Antibody Fv variants against a KTSC domain-containing protein

The starting design is an antibody Fv that sits with VH mainly against the strands and C-terminal tail of its target, a KTSC domain-containing protein, and VL beside a short helix.

Target sequence: MPHVQSEAVAQIEYDAPSRTLFVRFTSGEWYSYFDVPPRVREAFEAAESKGRFFQEHIRDRYAYQGPLEVSA

Starting design: VH: EVQLVESGAEVKKPGSSVKVSCKASGGTFNDYVISWVRQAPGQGLEWMGRIIVRFRVTRYAQKFQGRVTITADESTSTAYMELSSLRSEDTAVYYCARSLFGSSSSGMDYWGQGTTVTVSS VL: QSALTQPASVSGSLGQSVTISCTGTSSDERLMSYVSWYQQHPGKAPNLMIYDTTRASGVSNRFSGSKSGNTASLTISGLQAEDEADYYCSSYVSGGLLVFGGGTKLTVL

Predicted structure:
């Protein structure tokens, strides 16, 4: 489980063919989450509270990698 | 137009390493997913791994885990594949190929010309 | 060995149609979820023909891809001599990994 000082979500990116979800938190850090179905990504994008959605549906459900070193 | 240009042919001894480069032009390198695919003489295509350039996230096929390292240098728009502990079975043509990152991603639509690596004892 | 099985060879006469199959052989939940097709002429890099079920840019409408259950198919209609090549399917598998089928040699008679 990632250690994040803030679970507030600043940005979401997604690679559909590999089903890899990328989440940037308000801390500035990026994490990747693997095998996230497209329907879950769509629901995440549409959520009124991205932080709550992340906590409830992403954080403990998908294997992840991070913090990532992101290219400028 | 997108182009991928790979480094020249290599002749290597067993136990050594090879590093093949793949220079991209004609697009935005940070939007690329670069895969490495090899083909031994008379054999089929074998996917080795890939890098999602923007995030520097790599995945490797299990067969190559521990021997392959894929990297990218955004300043030169160049991806690299390094294969260590070479054996004669690693003799092959090594291709780089790009797909686009994101929900509109395609398959591997642009390929390098291939780099022949010969491992002989 | 491959999680994707293709026939080793298929043949057809000029002007006819052939279908090349690609069948998933493992229990991986992502297998067959995103299948692509590549054409390769001798001595050349592979060329993308179909991604998922969409024809790649510049590819003749004689090529079509379909998928049903655990099998994807590439159908080539109006066979021409230039279609003689090796054809590979690929699929994503769990963990964002990709695999190729063993390839099919198409002979045009």
């Amino acid at each position: 489980m990632p250690h994040v000082q803030s679970e507030a979500v600043a940005q979401i990116e997604y690679d559909a063919p590999s089903r890899t979800l990328f989440v940037r938190f308000t801390s500035g850090e990026w994490y990747s989450y693997f095998d996230v179905p497209p329907r879950v990504r769509e629901a995440f994008e549409a959520a009124e509270s991205k932080g709550r959605f992340f906590q409830e549906h992403i954080r403990d459900r998908y294997a992840y990698q991070g913090p990532l070193e992101v290219s400028a | 137009e997108v182009q991928l240009v790979e480094s020249g042919a290599e002749v290597k001894k067993p136990g050594s390493s090879v590093k093949v480069s793949c220079k991209a032009s004609g697009g935005t390198f940070n939007d690329y997913v670069i895969s490495w695919v090899r083909q031994a003489p008379g054999q089929g295509l074998e996917w080795m791994g890939r890098i999602i350039v923007r995030f520097r996230v790599t995945r490797y096929a299990q067969k190559f885990q521990g021997r392959v390292t894929i990297t990218a240098d955004e300043s030169t728009s160049t991806a690299y594949m390094e294969l260590s502990s070479l054996r004669s079975e690693d003799t092959a043509v090594y291709y780089c190929a790009r797909s686009l990152f994101g929900s509109s991603s395609s398959g591997m639509d642009y390929w390098g010309q291939g780099t022949t690596v010969t491992v002989s004892s | 060995q491959s999680a994707l099985t293709q026939p080793a060879s298929v043949s057809g006469s000029l002007g006819q149609s052939v279908t090349i199959s690609c069948t998933g052989t493992s229990s991986d939940e992502r297998l067959m979820s995103y299948v692509s097709w590549y054409q390769q002429h001798p001595g050349k890099a592979p060329n993308l023909m179909i991604y998922d079920t969409t024809r790649a840019s510049g590819v003749s409408n004689r090529f079509s891809g379909s998928k049903s259950g655990n099998t994807a198919s590439l159908t080539i209609s109006g066979l021409q001599a230039e279609d003689e090549a090796d054809y590979y399917c690929s699929s994503y598998v769990s963990g964002g990994l990709l695999v190729f089928g063993g390839g099919t040699k198409l002979t045009v008679l």

All structures and outcomes here are computed rather than measured, with changes in binding reflecting how a model rates each variant's predicted interface. Numbering is sequential along each chain. Binder residues are marked VH or VL, and unmarked residues belong to the target.

In CDR-H2, VH Phe55 lies against Glu13, Phe22, Trp30, Leu68 and Val70, while VH Val57 meets Phe22, Phe34 and Leu68. In CDR-H3, VH Phe101 covers Glu13 through Asp15 and Phe22. VL Tyr34 and VL Tyr92 rest on Pro17 in the helix.

1. Is binding lost with VH valine 53 to alanine, phenylalanine 55 to valine and glycine 102 to histidine? Result: Yes, predicted binding declines. VH Val55 reaches only Trp30, VH Ala53 loses a backbone hydrogen bond to Ser71, and VH His102 gives up those to Asp15 and Ala16. Any of these losses could contribute, and the starting design stays.

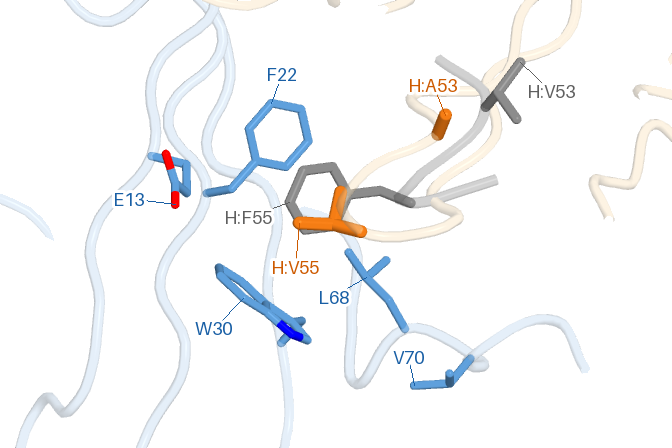
VH phenylalanine 55 to valine and valine 53 to alanine, with old side chains gray, new ones orange, and target residues including Phe22 and Trp30 blue. Here and below, any dashes link polar atoms that lie close in one sampled model; the text goes by what most predictions agree on, which may be fewer bonds.

2. Is the VH phenylalanine 55 to tyrosine variant likely to gain or lose affinity? Result: It is predicted to gain affinity and becomes the best design so far. The ring keeps Phe22, Trp30, Leu68 and Val70 but leaves Glu13. A hydroxyl may suit the polar rim of this hydrophobic patch, though no new contact explains the gain.

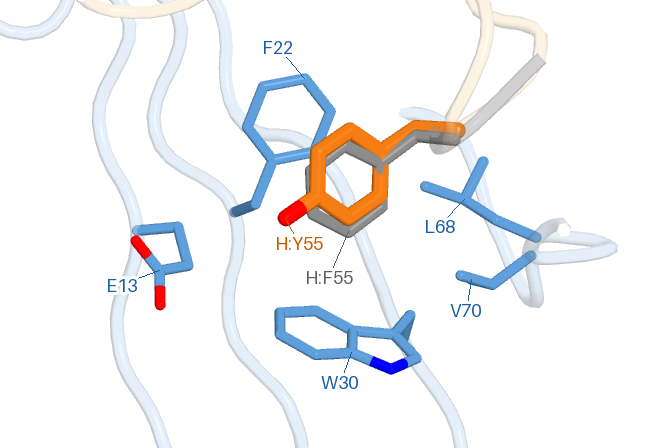
VH phenylalanine 55 to tyrosine, with target Glu13, Phe22, Trp30, Leu68 and Val70.

3. Would VH tyrosine 55 to methionine compromise the binder's hold? Result: Yes, the modelled hold weakens. Methionine retains Phe22 and Trp30 but misses Leu68 and Val70, and nearby VH Arg54 loses its backbone pairing with Ser71. A flexible chain probably spans the patch less well than a broad ring, and tyrosine stays.

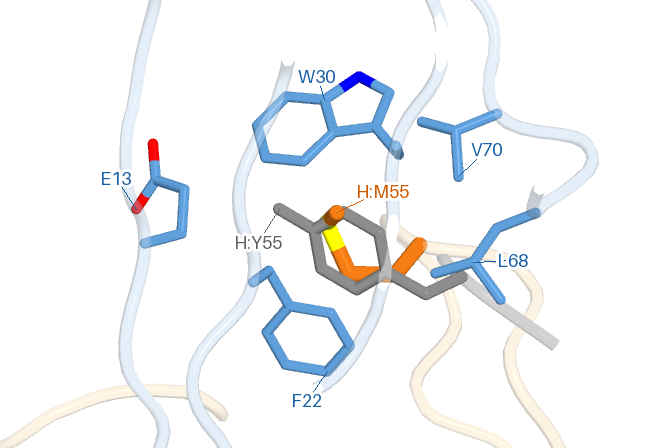
VH tyrosine 55 to methionine, with target Phe22, Trp30, Leu68 and Val70.

4. Do VH arginine 56 to lysine, VH valine 57 to isoleucine and VL tyrosine 92 to arginine reduce affinity? Result: Yes, computed affinity decreases. VL Arg92 forms a salt bridge with Asp15 and VH Lys56 pairs with the Ser71 backbone, but the pose shifts. VH Ile57 trades Phe22 and Phe34 for Trp30, and VH Tyr55 also leaves Phe22. The lost packing may outweigh the new polar contacts.

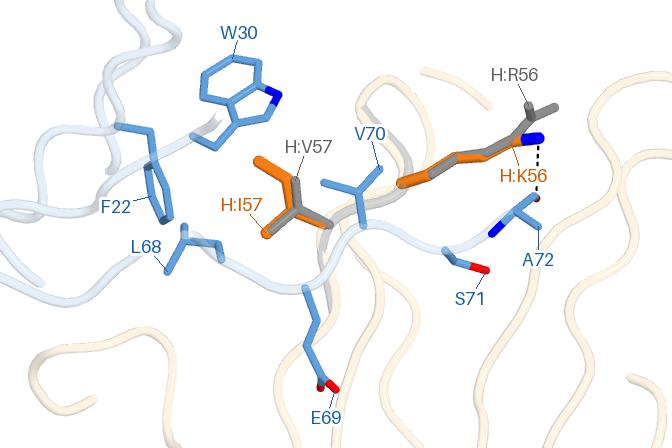
VH valine 57 to isoleucine and arginine 56 to lysine, with target Phe22, Trp30 and Ser71, the old binder overlaid on the new pose.

5. Do VH asparagine 30 to serine, VH tyrosine 55 to phenylalanine and VL glutamate 29 to aspartate raise, lower or preserve binding? Result: They lower predicted binding. VH position 30 only grazes the target, and VL position 29 has no lasting contact either way. Undoing the mutation from design 2 is a plausible cause, although it is not isolated here.

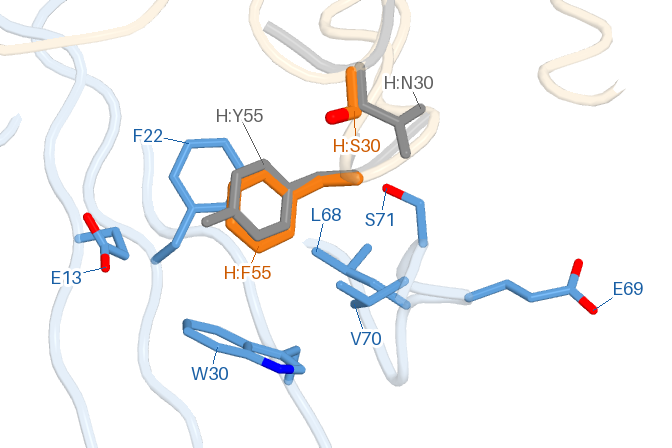
VH tyrosine 55 to phenylalanine and asparagine 30 to serine, with target Glu13, Phe22, Trp30 and Ser71.

6. Is binding lost with VH valine 33 to isoleucine, isoleucine 52 to valine and serine 99 to arginine? Result: No, a gain is predicted, and all three mutations carry forward. Where serine made no stable contact, VH Arg99 forms a salt bridge with Asp15 and leans on Pro17. VH Val52 keeps Phe22, and VH Ile33 just brushes Asp15. The charge pairing may help, but the gain belongs to the set.

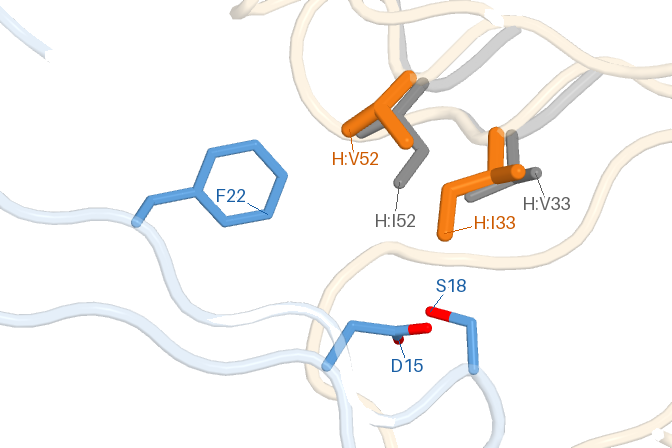
VH isoleucine 52 to valine and valine 33 to isoleucine, with target Asp15, Ser18 and Phe22.

7. Is the VH phenylalanine 101 to methionine variant likely to gain or lose affinity? Result: Likely neither; predicted affinity roughly holds. Methionine gives up Glu13 but still covers Asp15 and Phe22, suggesting that a ring is not essential here. The best design so far keeps phenylalanine.

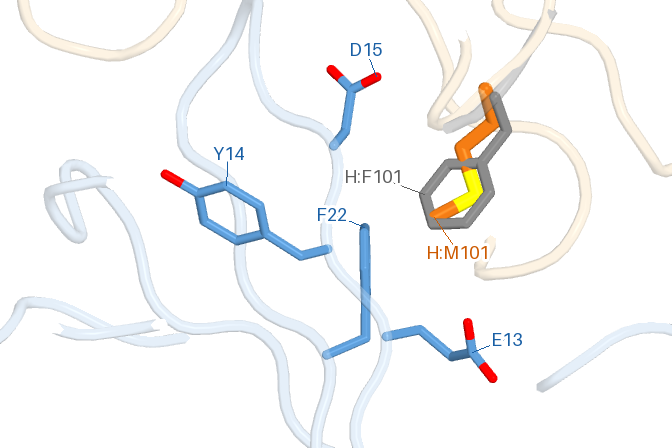
VH phenylalanine 101 to methionine, with target Glu13, Tyr14, Asp15 and Phe22.

8. Would VH valine 52 to aspartate, tyrosine 55 to arginine and threonine 58 to isoleucine compromise the hold? Result: Yes, it is expected to loosen. VH Asp52 nearly loses touch with Phe22, VH Arg55 gains a salt bridge to Glu13 but drops Val70, and VH Ile58 stays peripheral. Charged groups are costly to strip of water, which may count against them beside this aromatic surface.

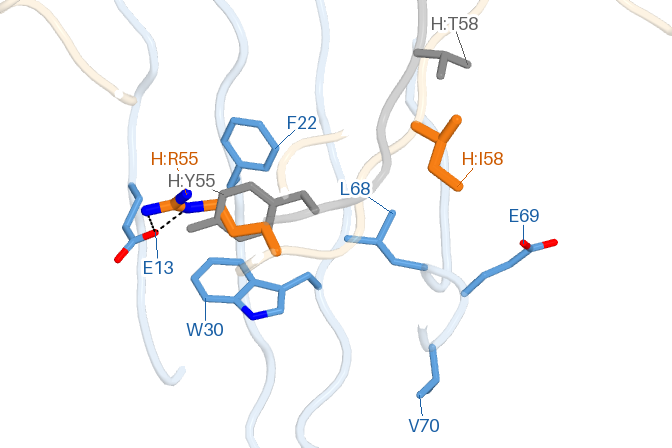
VH tyrosine 55 to arginine and threonine 58 to isoleucine, with target Glu13, Phe22, Trp30 and Glu69.

9. Do VH valine 57 to leucine, VL arginine 30 to tyrosine and VL tyrosine 92 to phenylalanine reduce affinity? Result: No, modelled affinity increases, making this the best design so far. VH Leu57 exchanges Phe34 for Trp30 while keeping Phe22 and Leu68. VH Tyr55 leaves Phe22 and Val70 and hydrogen-bonds to Gln11 and Glu13, as VH Arg50 meets Phe22. VL Tyr30 removes a positive charge near Arg19 and replaces a salt bridge to Asp35 with a hydrogen bond to its backbone. VL Phe92 stays on Pro17 and Ser18. No single mutation can take the credit.

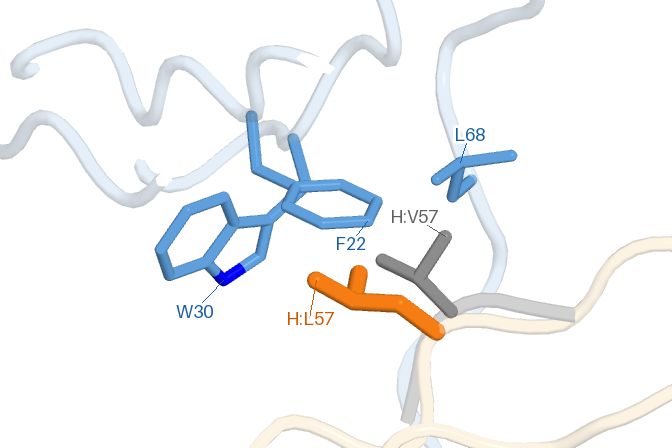
VH valine 57 to leucine, with target Phe22, Trp30 and Leu68, the old binder overlaid on the new pose.

10. Do VL serine 33 to glycine, tyrosine 34 to phenylalanine and phenylalanine 92 to tyrosine raise, lower or preserve binding? Result: They roughly preserve predicted binding and are not kept. Both rings still rest on Pro17, so their hydroxyls appear to matter little. VL Gly33 loses only a glancing contact with Arg19.

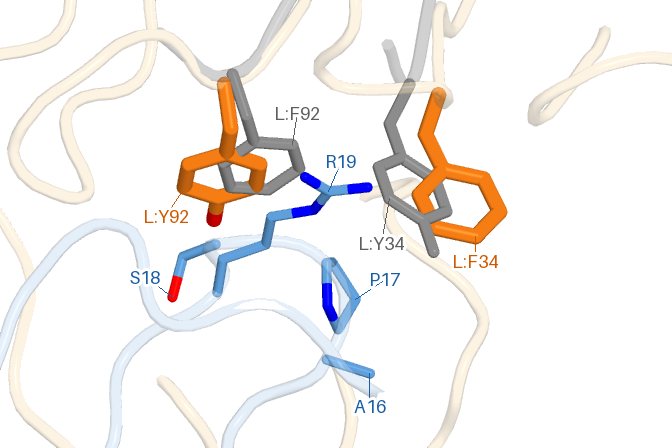
VL phenylalanine 92 to tyrosine and tyrosine 34 to phenylalanine, with target Pro17, Ser18 and Arg19.

11. Is binding lost with VH arginine 56 to methionine, VH arginine 99 to isoleucine and VL serine 33 to tyrosine? Result: Yes, computed binding declines. VH Ile99 loses Pro17 and the Asp15 salt bridge, VH Met56 trades a hydrogen bond to Ser71 for contact with Glu69, and VH Tyr55 loses its hydrogen bonds. New packing between VL Tyr33 and Arg19 apparently cannot compensate.

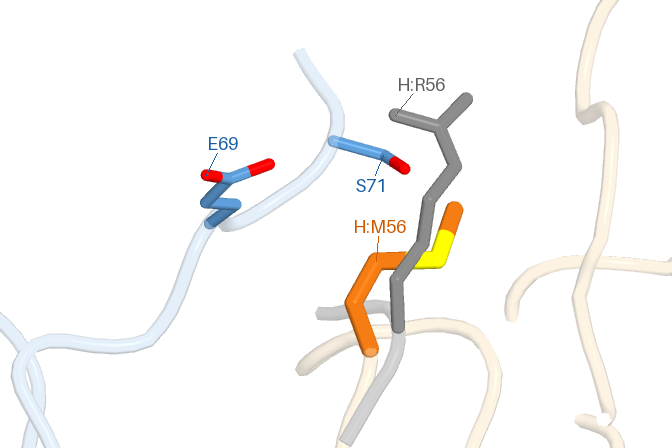
VH arginine 56 to methionine, with target Glu69 and Ser71, the old binder overlaid on the new pose.

12. Is the VL glycine 96 to asparagine variant likely to gain or lose affinity? Result: It is predicted to lose affinity. Where glycine only skimmed the surface, asparagine hydrogen-bonds to Thr20 and the Ser18 backbone and touches Phe34. However, VH Arg50 and VH Val52 leave Phe22, and VH Tyr55 loses Gln11. Added bulk here may disturb how VH sits.

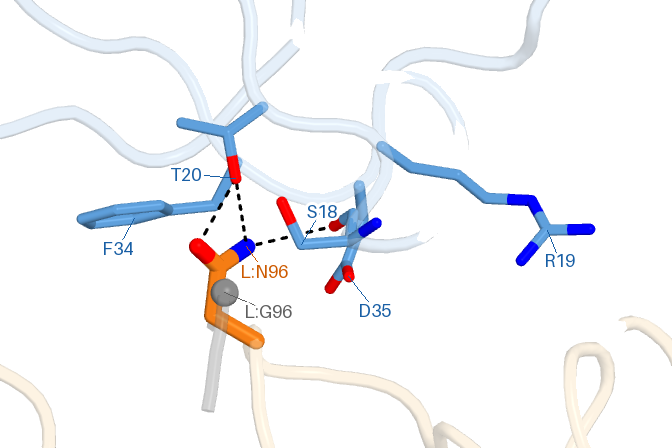
VL glycine 96 to asparagine, with target Ser18, Thr20, Phe34 and Asp35.

13. Would VL tyrosine 30 to glycine compromise the hold? Result: Unlikely; the modelled hold stays about the same. This position loses Arg19 and Asp35, while VL Ser94 picks up a hydrogen bond to Asp35. The tyrosine seems dispensable, though it remains in the best design so far.

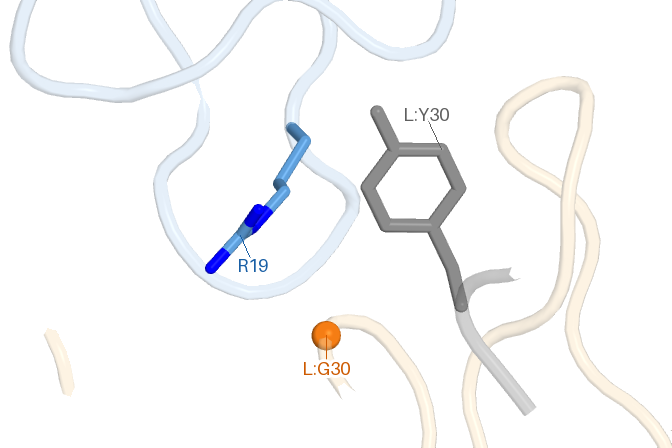
VL tyrosine 30 to glycine, with target Arg19, the old binder overlaid on the new pose.

14. Do VH tyrosine 55 to glutamine, VL serine 94 to arginine and VL glycine 96 to threonine reduce affinity? Result: Yes, predicted affinity falls sharply. VH Gln55 keeps a hydrogen bond to Glu13 but not Gln11, and VH Leu57 loses Leu68. VL Arg94 now presses on Asp35, and VL Thr96 on Thr20 and Phe34. Designs 3 and 12 suggest that removing the ring and replacing the glycine could both contribute.

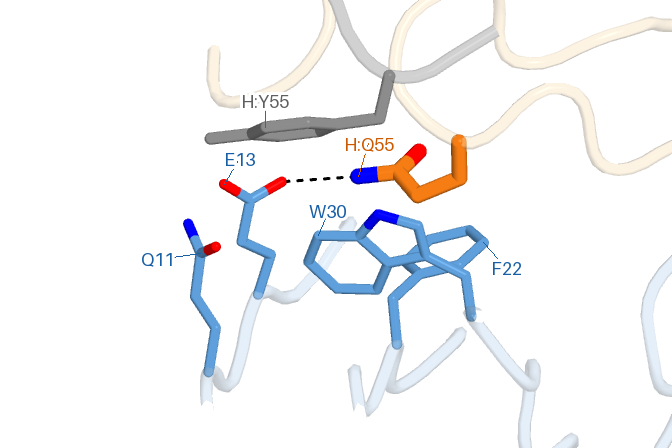
VH tyrosine 55 to glutamine, with target Gln11, Glu13, Phe22 and Trp30.

15. Do VH phenylalanine 101 to isoleucine, VH serine 105 to arginine and VL phenylalanine 92 to arginine raise, lower or preserve binding? Result: They greatly lower predicted binding. VL Arg92 hydrogen-bonds to the Pro17 backbone but gives up ring packing on the helix and brings a positive charge near Arg19, which probably repels it. VH Ile101 loses Glu13, VH Arg105 finds no stable partner, and VH Tyr55 loses its hydrogen bonds, so the cause may be shared.

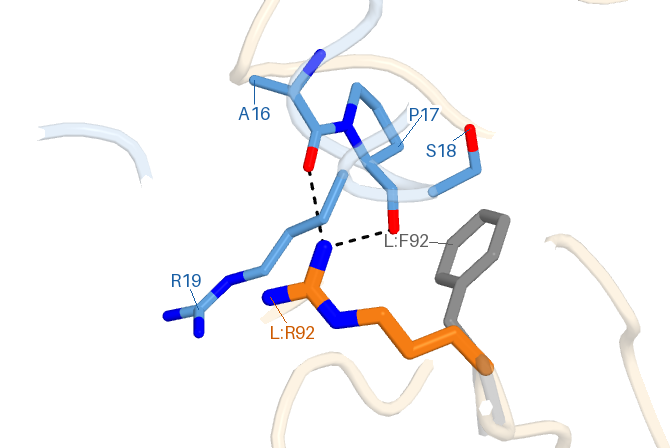
VL phenylalanine 92 to arginine, with target Pro17, Ser18 and Arg19.

16. Is binding lost with VH isoleucine 33 to glutamate, tyrosine 55 to phenylalanine and arginine 59 to phenylalanine? Result: No, predicted binding is about preserved, and the best design so far is unchanged. VH Glu33 sits near the like-charged Asp15, VH Phe55 cannot hydrogen-bond to Gln11 or Glu13, and VH Phe59 keeps Phe34 but loses Gln65. In a shifted pose, VH Phe55 gains Phe22, Leu68 and Val70, and VH Arg54 forms a salt bridge with Glu13, possibly offsetting those costs.

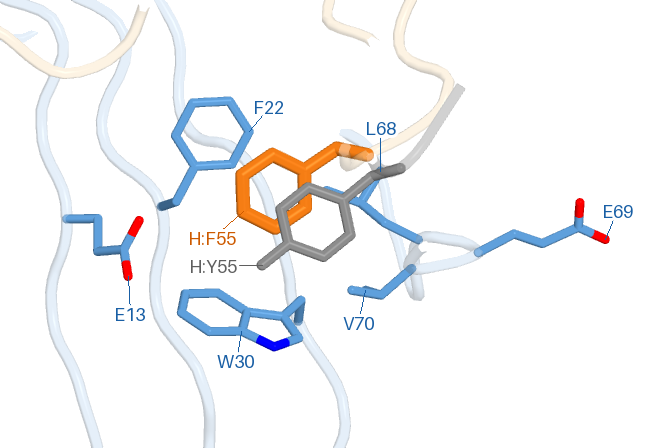
VH tyrosine 55 to phenylalanine, with target Glu13, Phe22, Trp30 and Leu68, the old binder overlaid on the new pose.

Design 9 is the best overall, with a confidently modelled interface and far better predicted binding than the start. It carries the substituted residues VH Ile33, Val52, Tyr55, Leu57 and Arg99, and VL Tyr30 and Phe92.

Final design: VH: EVQLVESGAEVKKPGSSVKVSCKASGGTFNDYIISWVRQAPGQGLEWMGRIVVRYRLTRYAQKFQGRVTITADESTSTAYMELSSLRSEDTAVYYCARRLFGSSSSGMDYWGQGTTVTVSS VL: QSALTQPASVSGSLGQSVTISCTGTSSDEYLMSYVSWYQQHPGKAPNLMIYDTTRASGVSNRFSGSKSGNTASLTISGLQAEDEADYYCSSFVSGGLLVFGGGTKLTVL

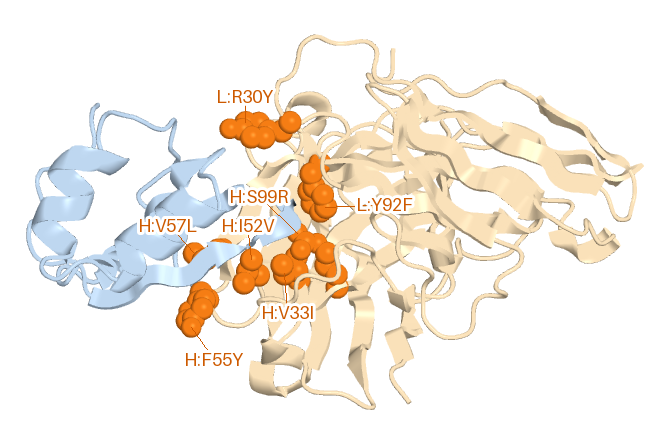
The final complex, with the target pale blue, the binder pale orange and side chains that differ from the start as orange spheres.

The predictions favor a binder that covers Phe22, Trp30 and Leu68 with hydrophobic side chains at VH 52 and 57 and an aromatic ring at VH 55, preferably tyrosine, which can also hydrogen-bond to Gln11 and Glu13. Around Asp15, they favor designs with arginine at VH 99 and a large nonpolar residue at VH 101. Either phenylalanine or tyrosine at VL 34 and 92 suits Pro17, while VL 30 is tolerant and VL 96 is best left as glycine. They disfavor losing the ring at VH 55 and, on evidence from combined mutations only, aspartate at VH 52 or arginine at VL 92.